# Mutating an antibody Fv against a DUF2642 protein

The target is a DUF2642 domain-containing protein from Anaerobacillus: MNPLKKLKENSTSVSLELKIPYRGLTSVYGTILDIDEEKHSLLFYTVDFHVVEHFNLKDIDHITAGNQILSFIFVKD

The starting Fv, with heavy and light chains each numbered sequentially: VH: QVQLVQSGAEVKKPGSSVKVSCKASGYSFSDFFMNWVRQAPGQGLEWMGRIFPEVDFTDYNGKFKGRVTITADKSTSTAYMELSSLRSEDTAVYYCARDIDLPEDNEYWGQGTLVTVSS VL: DIVMTQTPLSLPVTPGEPASISCRSSKSLLTPNGINLLYWYLQKPGQSPQLLIYQASNRASGVPDRFSGSGSGTDFTLKISRVEAEDVGVYYCAQDLEPPDTFGGGTKVEIK

Structure prediction before any mutation:
């Protein structure tokens, strides 16, 4: 959560690498607008589509910011 | 029909503040970015910032840092842009604009609000 | 900030003739998915800007097919195949890849 908050706070453009395609893409590029820690979800502006969308963290494989990769160790259960 | 209607023209003294309103209708106000763009007389377009009303996310052009505040009132579907510490070079037409939404592929602009800063 | 440079600054045309406007960006406007975040606007005299072209080459709803956009990365072109009297105004390119959104300086198209 802390790395996600820094990306949001800095308005850093990132790619969400998805486990299931979104509108035909397995990678969406844009900006994190909000983080719901209780629901484990992101409110994300998809720059490719000009659409704000909700993504569950369980549906995201990893996040790429430039050369950095942020992998989720969201465990189950 | 999407429509953005802005408040009327204003004449202000240097050092004062102005708050321009933009009332939206015809779409789900909280689900789109609202942008603010200004145009000084005879000049080009300058992006000031934007708001996403659902969560009050704001993003500002650093050139206006500390002087611009963008807000939204979801209950009235109205966005506001406030510019403080006005200078004569802030004389411009101020526009609100809703982002294009693909696949609708439409973008909508308000009619513009002339703000004149003069002593 | 991404700098957008338009040429020419002024473009006098005869109705029925083609027109071409160039826009160059200081940084590539391609997203990782290969989409160019480059937009063209027309501001007719006394009016608000209106979107003509989004993502470099797609016409916005209601825009006549005499308008076309092309280019990729840092070099983009707007073409009007046959200029009509209603096409006069100032044309702007713009990017929204990275905040702040930035506009070119404008190209004034007028009938000579």
């Amino acid at each position: 959560m802390n790395p996600l908050k820094k990306l949001k706070e800095n308005s850093t453009s990132v790619s969400l690498e998805l486990k299931i395609p979104y509108r035909g893409l397995t990678s969406v590029y844009g900006t994190i607008l909000d983080i719901d820690e209780e629901k484990h979800s992101l409110l994300f502006y998809t720059v490719d589509f000009h659409v704000v969308e909700h993504f569950n963290l369980k549906d995201i494989d990893h996040i790429t910011a430039g050369n950095q990769i942020l992998s989720f160790i969201f465990v189950k259960d | 029909q999407v429509q953005l209607v802005q408040s009327g023209a204003e004449v202000k003294k240097p050092g004062s503040s102005v708050k321009v309103s933009c009332k939206a209708s015809g779409y789900s106000f909280s689900d789109f970015f609202m942008n603010w763009v200004r145009q000084a007389p005879g000049q080009g377009l300058e992006w000031m910032g934007r708001i996403f009303p659902e969560v009050d996310f704001t993003d500002y052009n650093g050139k206006f840092k500390g002087r611009v505040t963008i807000t939204a009132d979801k209950s009235t579907s109205t966005a506001y842009m406030e510019l403080s510490s006005l200078r004569s070079e802030d004389t411009a037409v101020y526009y609100c604009a809703r982002d294009i939404d693909l696949p609708e592929d439409n973008e909508y602009w308000g009619q513009g609000t002339l703000v004149t800063v003069s002593s | 900030d991404i700098v957008m440079t338009q040429t020419p600054l002024s473009l006098p045309v005869t109705p029925g003739e083609p027109a071409s406007i160039s826009c160059r960006s200081s940084k590539s406007l391609l997203t990782p998915n290969g989409i160019n975040l480059l937009y063209w606007y027309l501001q007719k005299p006394g009016q608000s800007p209106q979107l003509l072209i989004y993502q470099a080459s797609n016409r916005a709803s209601g825009v006549p097919d005499r308008f076309s956009g092309s280019g990729s990365g840092t070099d983009f072109t707007l073409k009007i195949s046959r200029v009509e009297a209603e096409d006069v105004g100032v044309y702007y390119c713009a990017q929204d890849l990275e905040p702040p959104d930035t506009f070119g300086g404008g190209t004034k198209v007028e009938i000579k």

All structures and mutation effects here come from computational prediction, and none is measured.

## 1. Light T31K and L97N

With light T31K and L97N, the predicted interface is less stable. In CDR-L1, T31 rests against target Y29 and D48 and hydrogen-bonds to D48. Lysine keeps only Y29, which neighboring light P32 stops touching. In CDR-L3, N97 adds a backbone hydrogen bond to Y29.

Although lysine's charge complements aspartate, it may be too long to replace a short hydroxyl here. The starting design remains the reference.

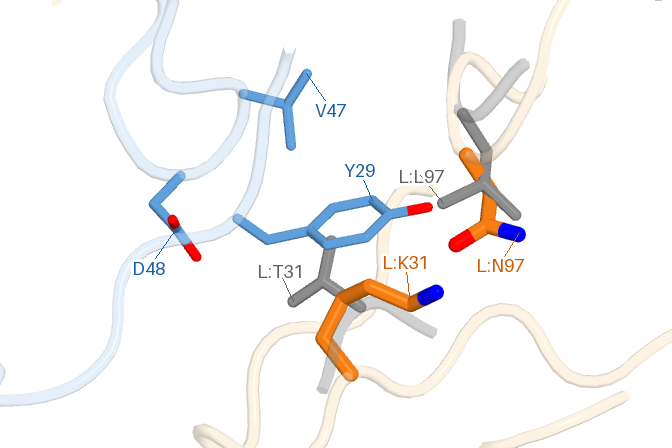
Light T31K and L97N near target Y29, V47 and D48, with old side chains gray, new ones orange and target residues blue. In every panel, a dashed line is a polar contact in that particular model; some don't hold up in repeat predictions, and the text doesn't count them.

## 2. Light N33Y and L97M

Light N33Y with L97M greatly weakens predicted binding. In CDR-L1, N33 nestles against target L25 and D48, hydrogen-bonding to D48 and the backbone of S27. Tyrosine touches and hydrogen-bonds to S27 alone. M97 gains contact and a backbone hydrogen bond with target Y29, while light P32 loses that residue.

The ring probably fits poorly where a compact amide sat, though the two mutations cannot be separated.

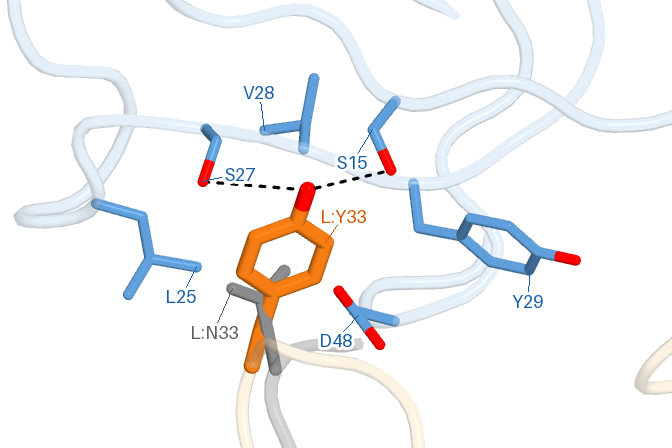
Light N33Y beside target L25, S27, Y29 and D48.

## 3. Heavy L102I

In the heavy L102I variant, predicted recognition of the target is about the same. This CDR-H3 leucine leans on target F49. Isoleucine does too, adding contact with H50 and backbone hydrogen bonds to target R23 and F49. Either hydrophobic isomer seems to suit this aromatic patch, and the extra contacts bring no clear benefit. The reference keeps leucine.

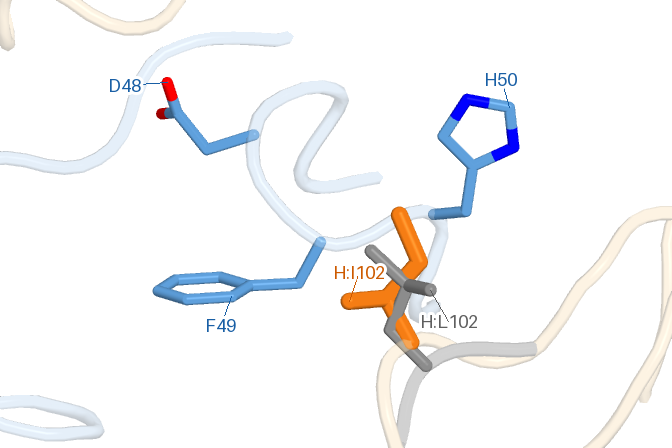
Heavy L102I next to target D48, F49 and H50.

## 4. Light D101I

Once light D101I is introduced, the Fv is predicted to bind more tightly. Neither side chain at this CDR-L3 position touches the target consistently, so contacts do not explain the gain. Removing a negative charge or altering the loop's shape might help indirectly. This variant becomes the reference.

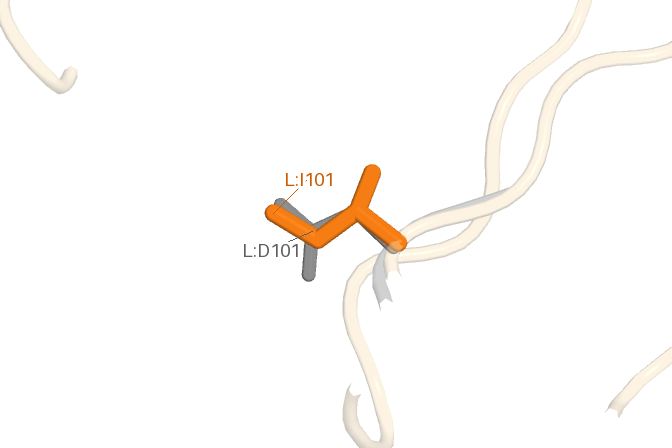
Light D101I, with no target residue close enough to draw.

## 5. Light P32Y

The thing to know about light P32Y is that it sharply weakens the modelled interaction. Proline sits against the ring of target Y29, whereas tyrosine only grazes S15. Light N33 gains contact with target S27, but light T31 loses its hold on D48, hydrogen bond included. Proline probably both fits Y29 and shapes CDR-L1 for its neighbors, so it stays.

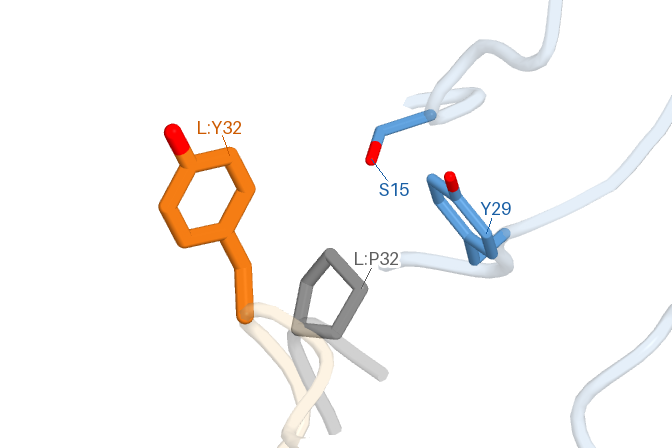
Light P32Y near target S15 and Y29.

## 6. Heavy R50W and light N33V

The interface after heavy R50W and light N33V is predicted to be less stable. In CDR-H2, R50 only brushes target Y45, and tryptophan makes fuller contact. V33 touches target L25, S27 and D48 but cannot supply asparagine's side-chain hydrogen bonds.

Elsewhere, heavy D99 gains a hydrogen bond to target H50 and light L97 meets Y29, while light Y39 no longer rests against H50. Either mutation could account for the decline, and neither is kept.

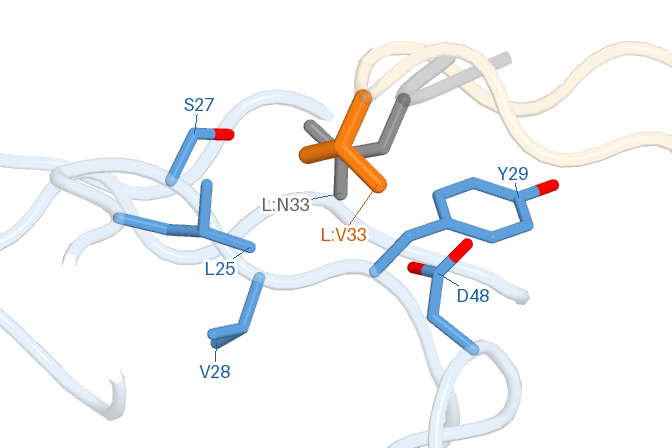
Light N33V among target L25, S27, Y29 and D48.

## 7. Heavy V55K and light P32W

Heavy V55K with light P32W weakens predicted binding severely. In the reference, CDR-H2's V55 lies against target D34 and L43, and P32 against Y29. The variant cannot be placed reliably on the target, so its contacts are unknown. Tryptophan may disturb CDR-L1 as tyrosine seemed to, but a charged lysine beside L43 could also contribute.

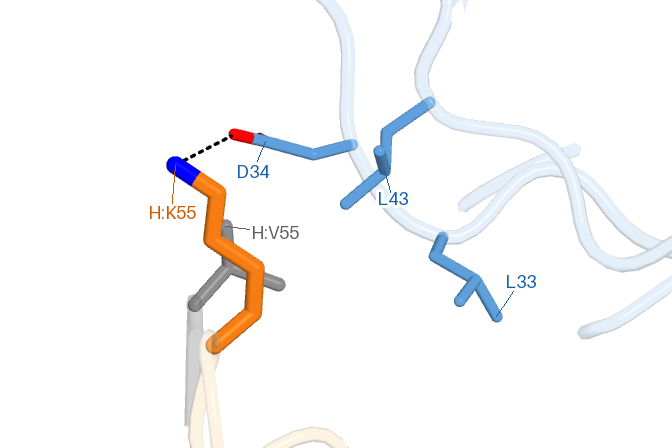
Heavy V55K by target L33, D34 and L43.

## 8. Heavy E104K and light T31S

In the variant with heavy E104K and light T31S, predicted recognition is better. Serine keeps threonine's contact with target Y29 and hydrogen bond to D48, though it fits less closely against D48. Heavy position 104, in CDR-H3, has no lasting contact before or after. Heavy V55 now reaches target L33, heavy F57 reaches target T31, and heavy D99 hydrogen-bonds to target H50.

The smaller hydroxyl side chain or the charge reversal could be responsible. Both enter the reference.

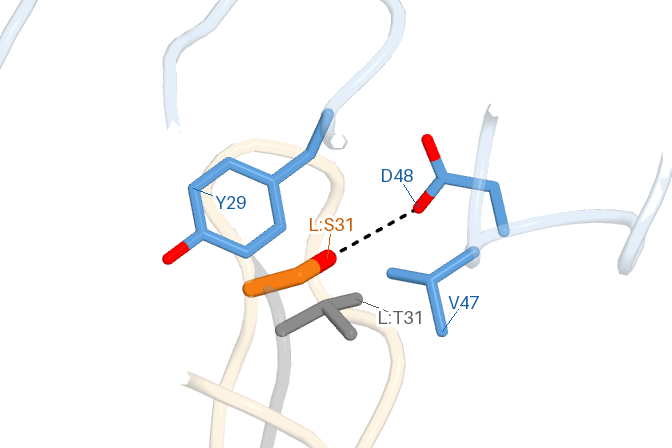
Light T31S beside target Y29, V47 and D48.

## 9. Heavy F52V and light N33Y

Once heavy F52V and light N33Y are introduced, the Fv becomes a much weaker binder in the prediction. In CDR-H2, F52 spans target L33, L43 and V52, and the smaller valine loses L43. Y33 hydrogen-bonds to target E17 and S27 and touches Y29, but gives up L25, D48 and the S27 backbone.

Heavy E54 picks up target L43 and H54, while light L97 and D96 lose Y29 and V47, respectively. Both variants containing N33Y fare far worse, which casts suspicion on the tyrosine without isolating it.

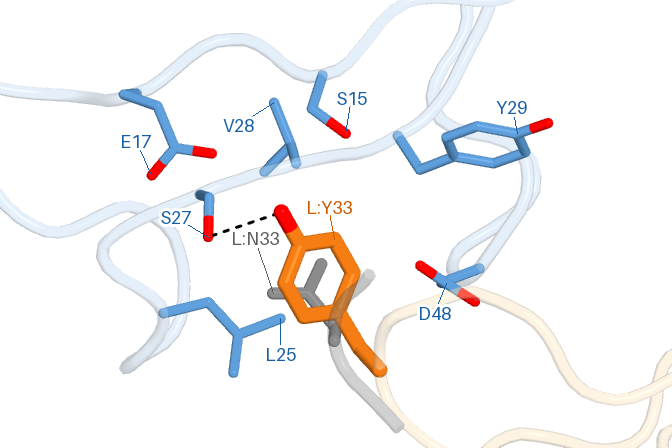
Light N33Y with target E17, L25, S27, Y29 and D48.

## 10. Heavy R50Y

Heavy R50Y weakens the predicted interaction. Arginine merely skims target T31 and Y45, and tyrosine makes no consistent contact. Light S31 also loses target Y29, and light D96 loses V47. R50 may matter through its charge or by supporting nearby loops, and it is retained.

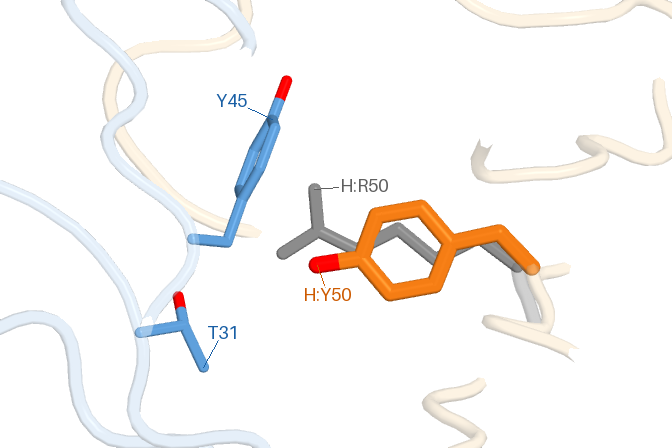
Heavy R50Y near target T31 and Y45.

## 11. Heavy D105K and light L37Q

With heavy D105K and light L37Q, the modelled interface is more stable. In CDR-L1, L37 touches target Y29 and V47. Glutamine keeps V47 and trades Y29 for a hydrogen bond to D48. Meanwhile, light N33 loses its own bond to D48, light S31 loses Y29, and light D96 loses V47.

Glutamine plausibly suits this border between nonpolar and acidic surface. However, D105K also reverses a CDR-H3 charge, without steady target contact either way, so the credit is unresolved. Both carry forward in the new reference.

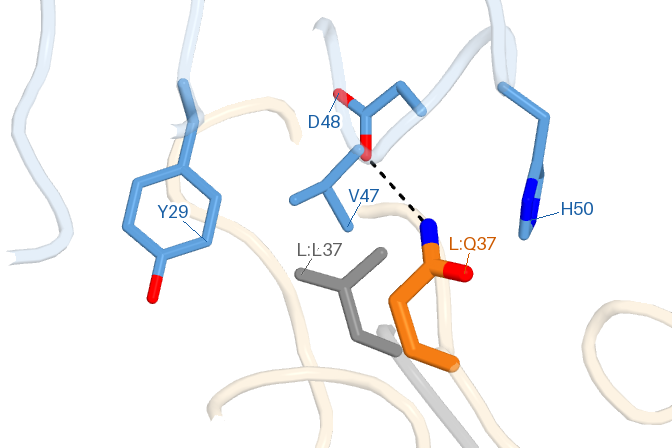
Light L37Q beside target Y29, V47, D48 and H50.

## 12. Heavy F33R and D99P

Heavy F33R with D99P lowers predicted binding strength. In CDR-H1, F33 covers target L33 and Y45, while CDR-H3's D99 hydrogen-bonds to Y45 and H50. Proline loses those contacts. R33 takes over the hydrogen bonds but abandons L33.

Heavy F52 gains target Y45, heavy F57 gains S11, and light N33 bonds to D48 again, yet these do not compensate. The original division of labor, with a ring for the hydrophobic surface and a carboxylate for polar groups, appears to fit better.

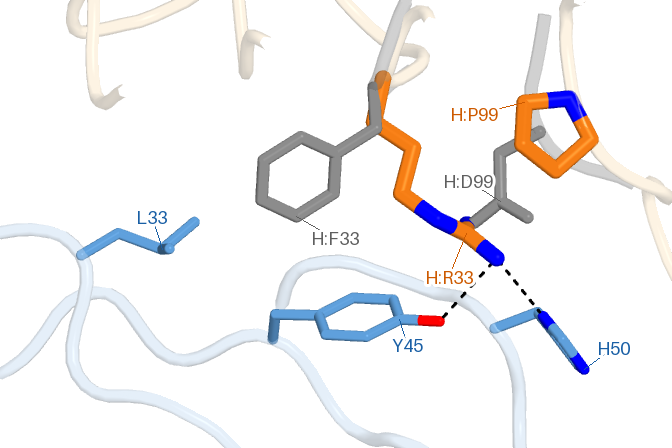
Heavy F33R and D99P near target L33, Y45 and H50.

## 13. Heavy F52L and light L97P

In the variant with heavy F52L and light L97P, predicted recognition is poorer. L52 reaches only target V52, losing L33 and L43. P97 touches target V47 but gives up leucine's contact and backbone hydrogen bond with Y29, and light N33 regains its bond to D48.

Like valine, leucine covers less of the hydrophobic patch than phenylalanine. Proline's lack of a backbone NH could matter as well, and neither mutation is adopted.

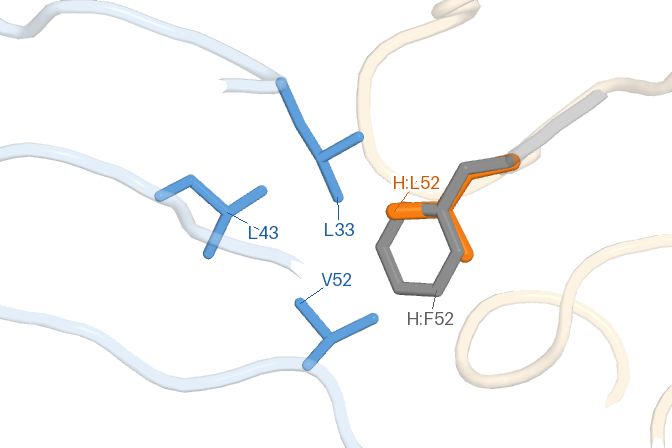
Heavy F52L facing target L33, L43 and V52.

## 14. Heavy R50L

Once heavy R50L is introduced, the Fv is expected to bind more weakly. Leucine loses arginine's marginal contacts with target T31 and Y45, and light L97 loses its backbone hydrogen bond to Y29. As with tyrosine, direct contacts explain little, which again suggests an indirect role for arginine.

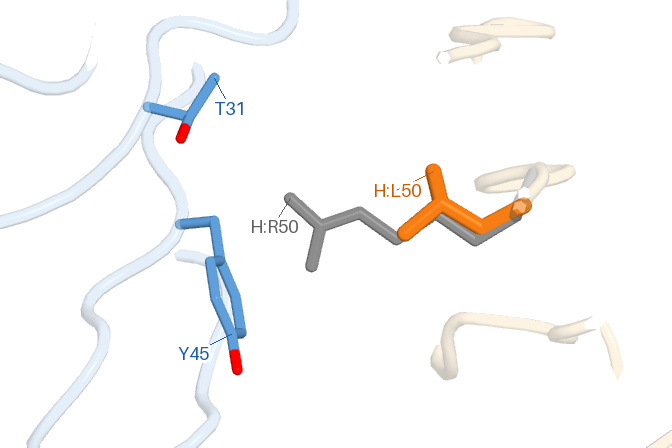
Heavy R50L near target T31 and Y45.

## 15. Heavy F57Y

Heavy F57Y leaves the predicted interaction essentially unchanged. This CDR-H2 phenylalanine lies against target T31 and L33. Tyrosine keeps L33 and exchanges the T31 contact for a hydrogen bond to target S11. Either ring seems adequate, and the reference keeps phenylalanine.

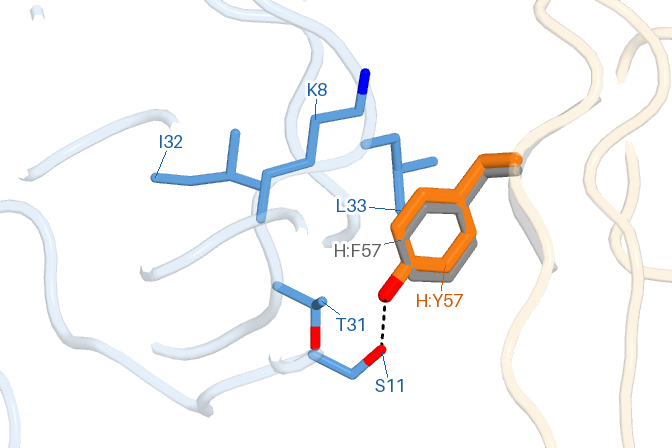
Heavy F57Y near target S11, T31 and L33.

## The resulting design

The best design carries heavy E104K and D105K with light T31S, L37Q and D101I. It is predicted to bind far better than the starting Fv, with a confidently modelled interface.

Its sequence: VH: QVQLVQSGAEVKKPGSSVKVSCKASGYSFSDFFMNWVRQAPGQGLEWMGRIFPEVDFTDYNGKFKGRVTITADKSTSTAYMELSSLRSEDTAVYYCARDIDLPKKNEYWGQGTLVTVSS VL: DIVMTQTPLSLPVTPGEPASISCRSSKSLLSPNGINQLYWYLQKPGQSPQLLIYQASNRASGVPDRFSGSGSGTDFTLKISRVEAEDVGVYYCAQDLEPPITFGGGTKVEIK

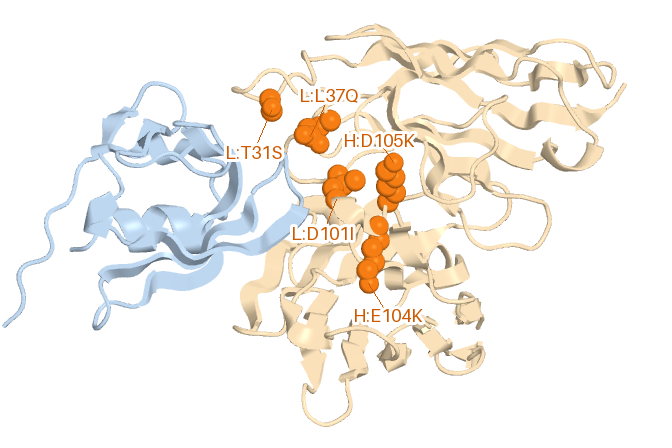
The final complex, with the target pale blue, the binder pale orange and side chains that differ from the start as orange spheres.

## What this target wants

The predictions favor hydrophobic cover over the target strands bearing L33, L43, Y45 and V52, supplied by heavy F33, F52, V55 and either phenylalanine or tyrosine at heavy 57. Target H50 takes hydrogen bonds from heavy D99 and light Y39, while heavy I100 and leucine or isoleucine at heavy 102 cover the F49 and H50 patch.

Around target D48, they favor neutral hydrogen-bond donors: light S31 and Q37 for its side chain, and light Q55 for its backbone. Light N33 bonds to the target S27 backbone, while light P32 and L97 sit against Y29.

Every improvement also replaces an acidic CDR3 residue that lacks steady target contact, although only light D101I shows a benefit on its own.

The clearest things to avoid are a bulky ring at light 32 and the loss of heavy R50, despite its faint contacts. Paired mutations also argue, less directly, against lysine at light 31, replacing light N33, shrinking heavy F52, and exchanging heavy F33 and D99 for arginine and proline.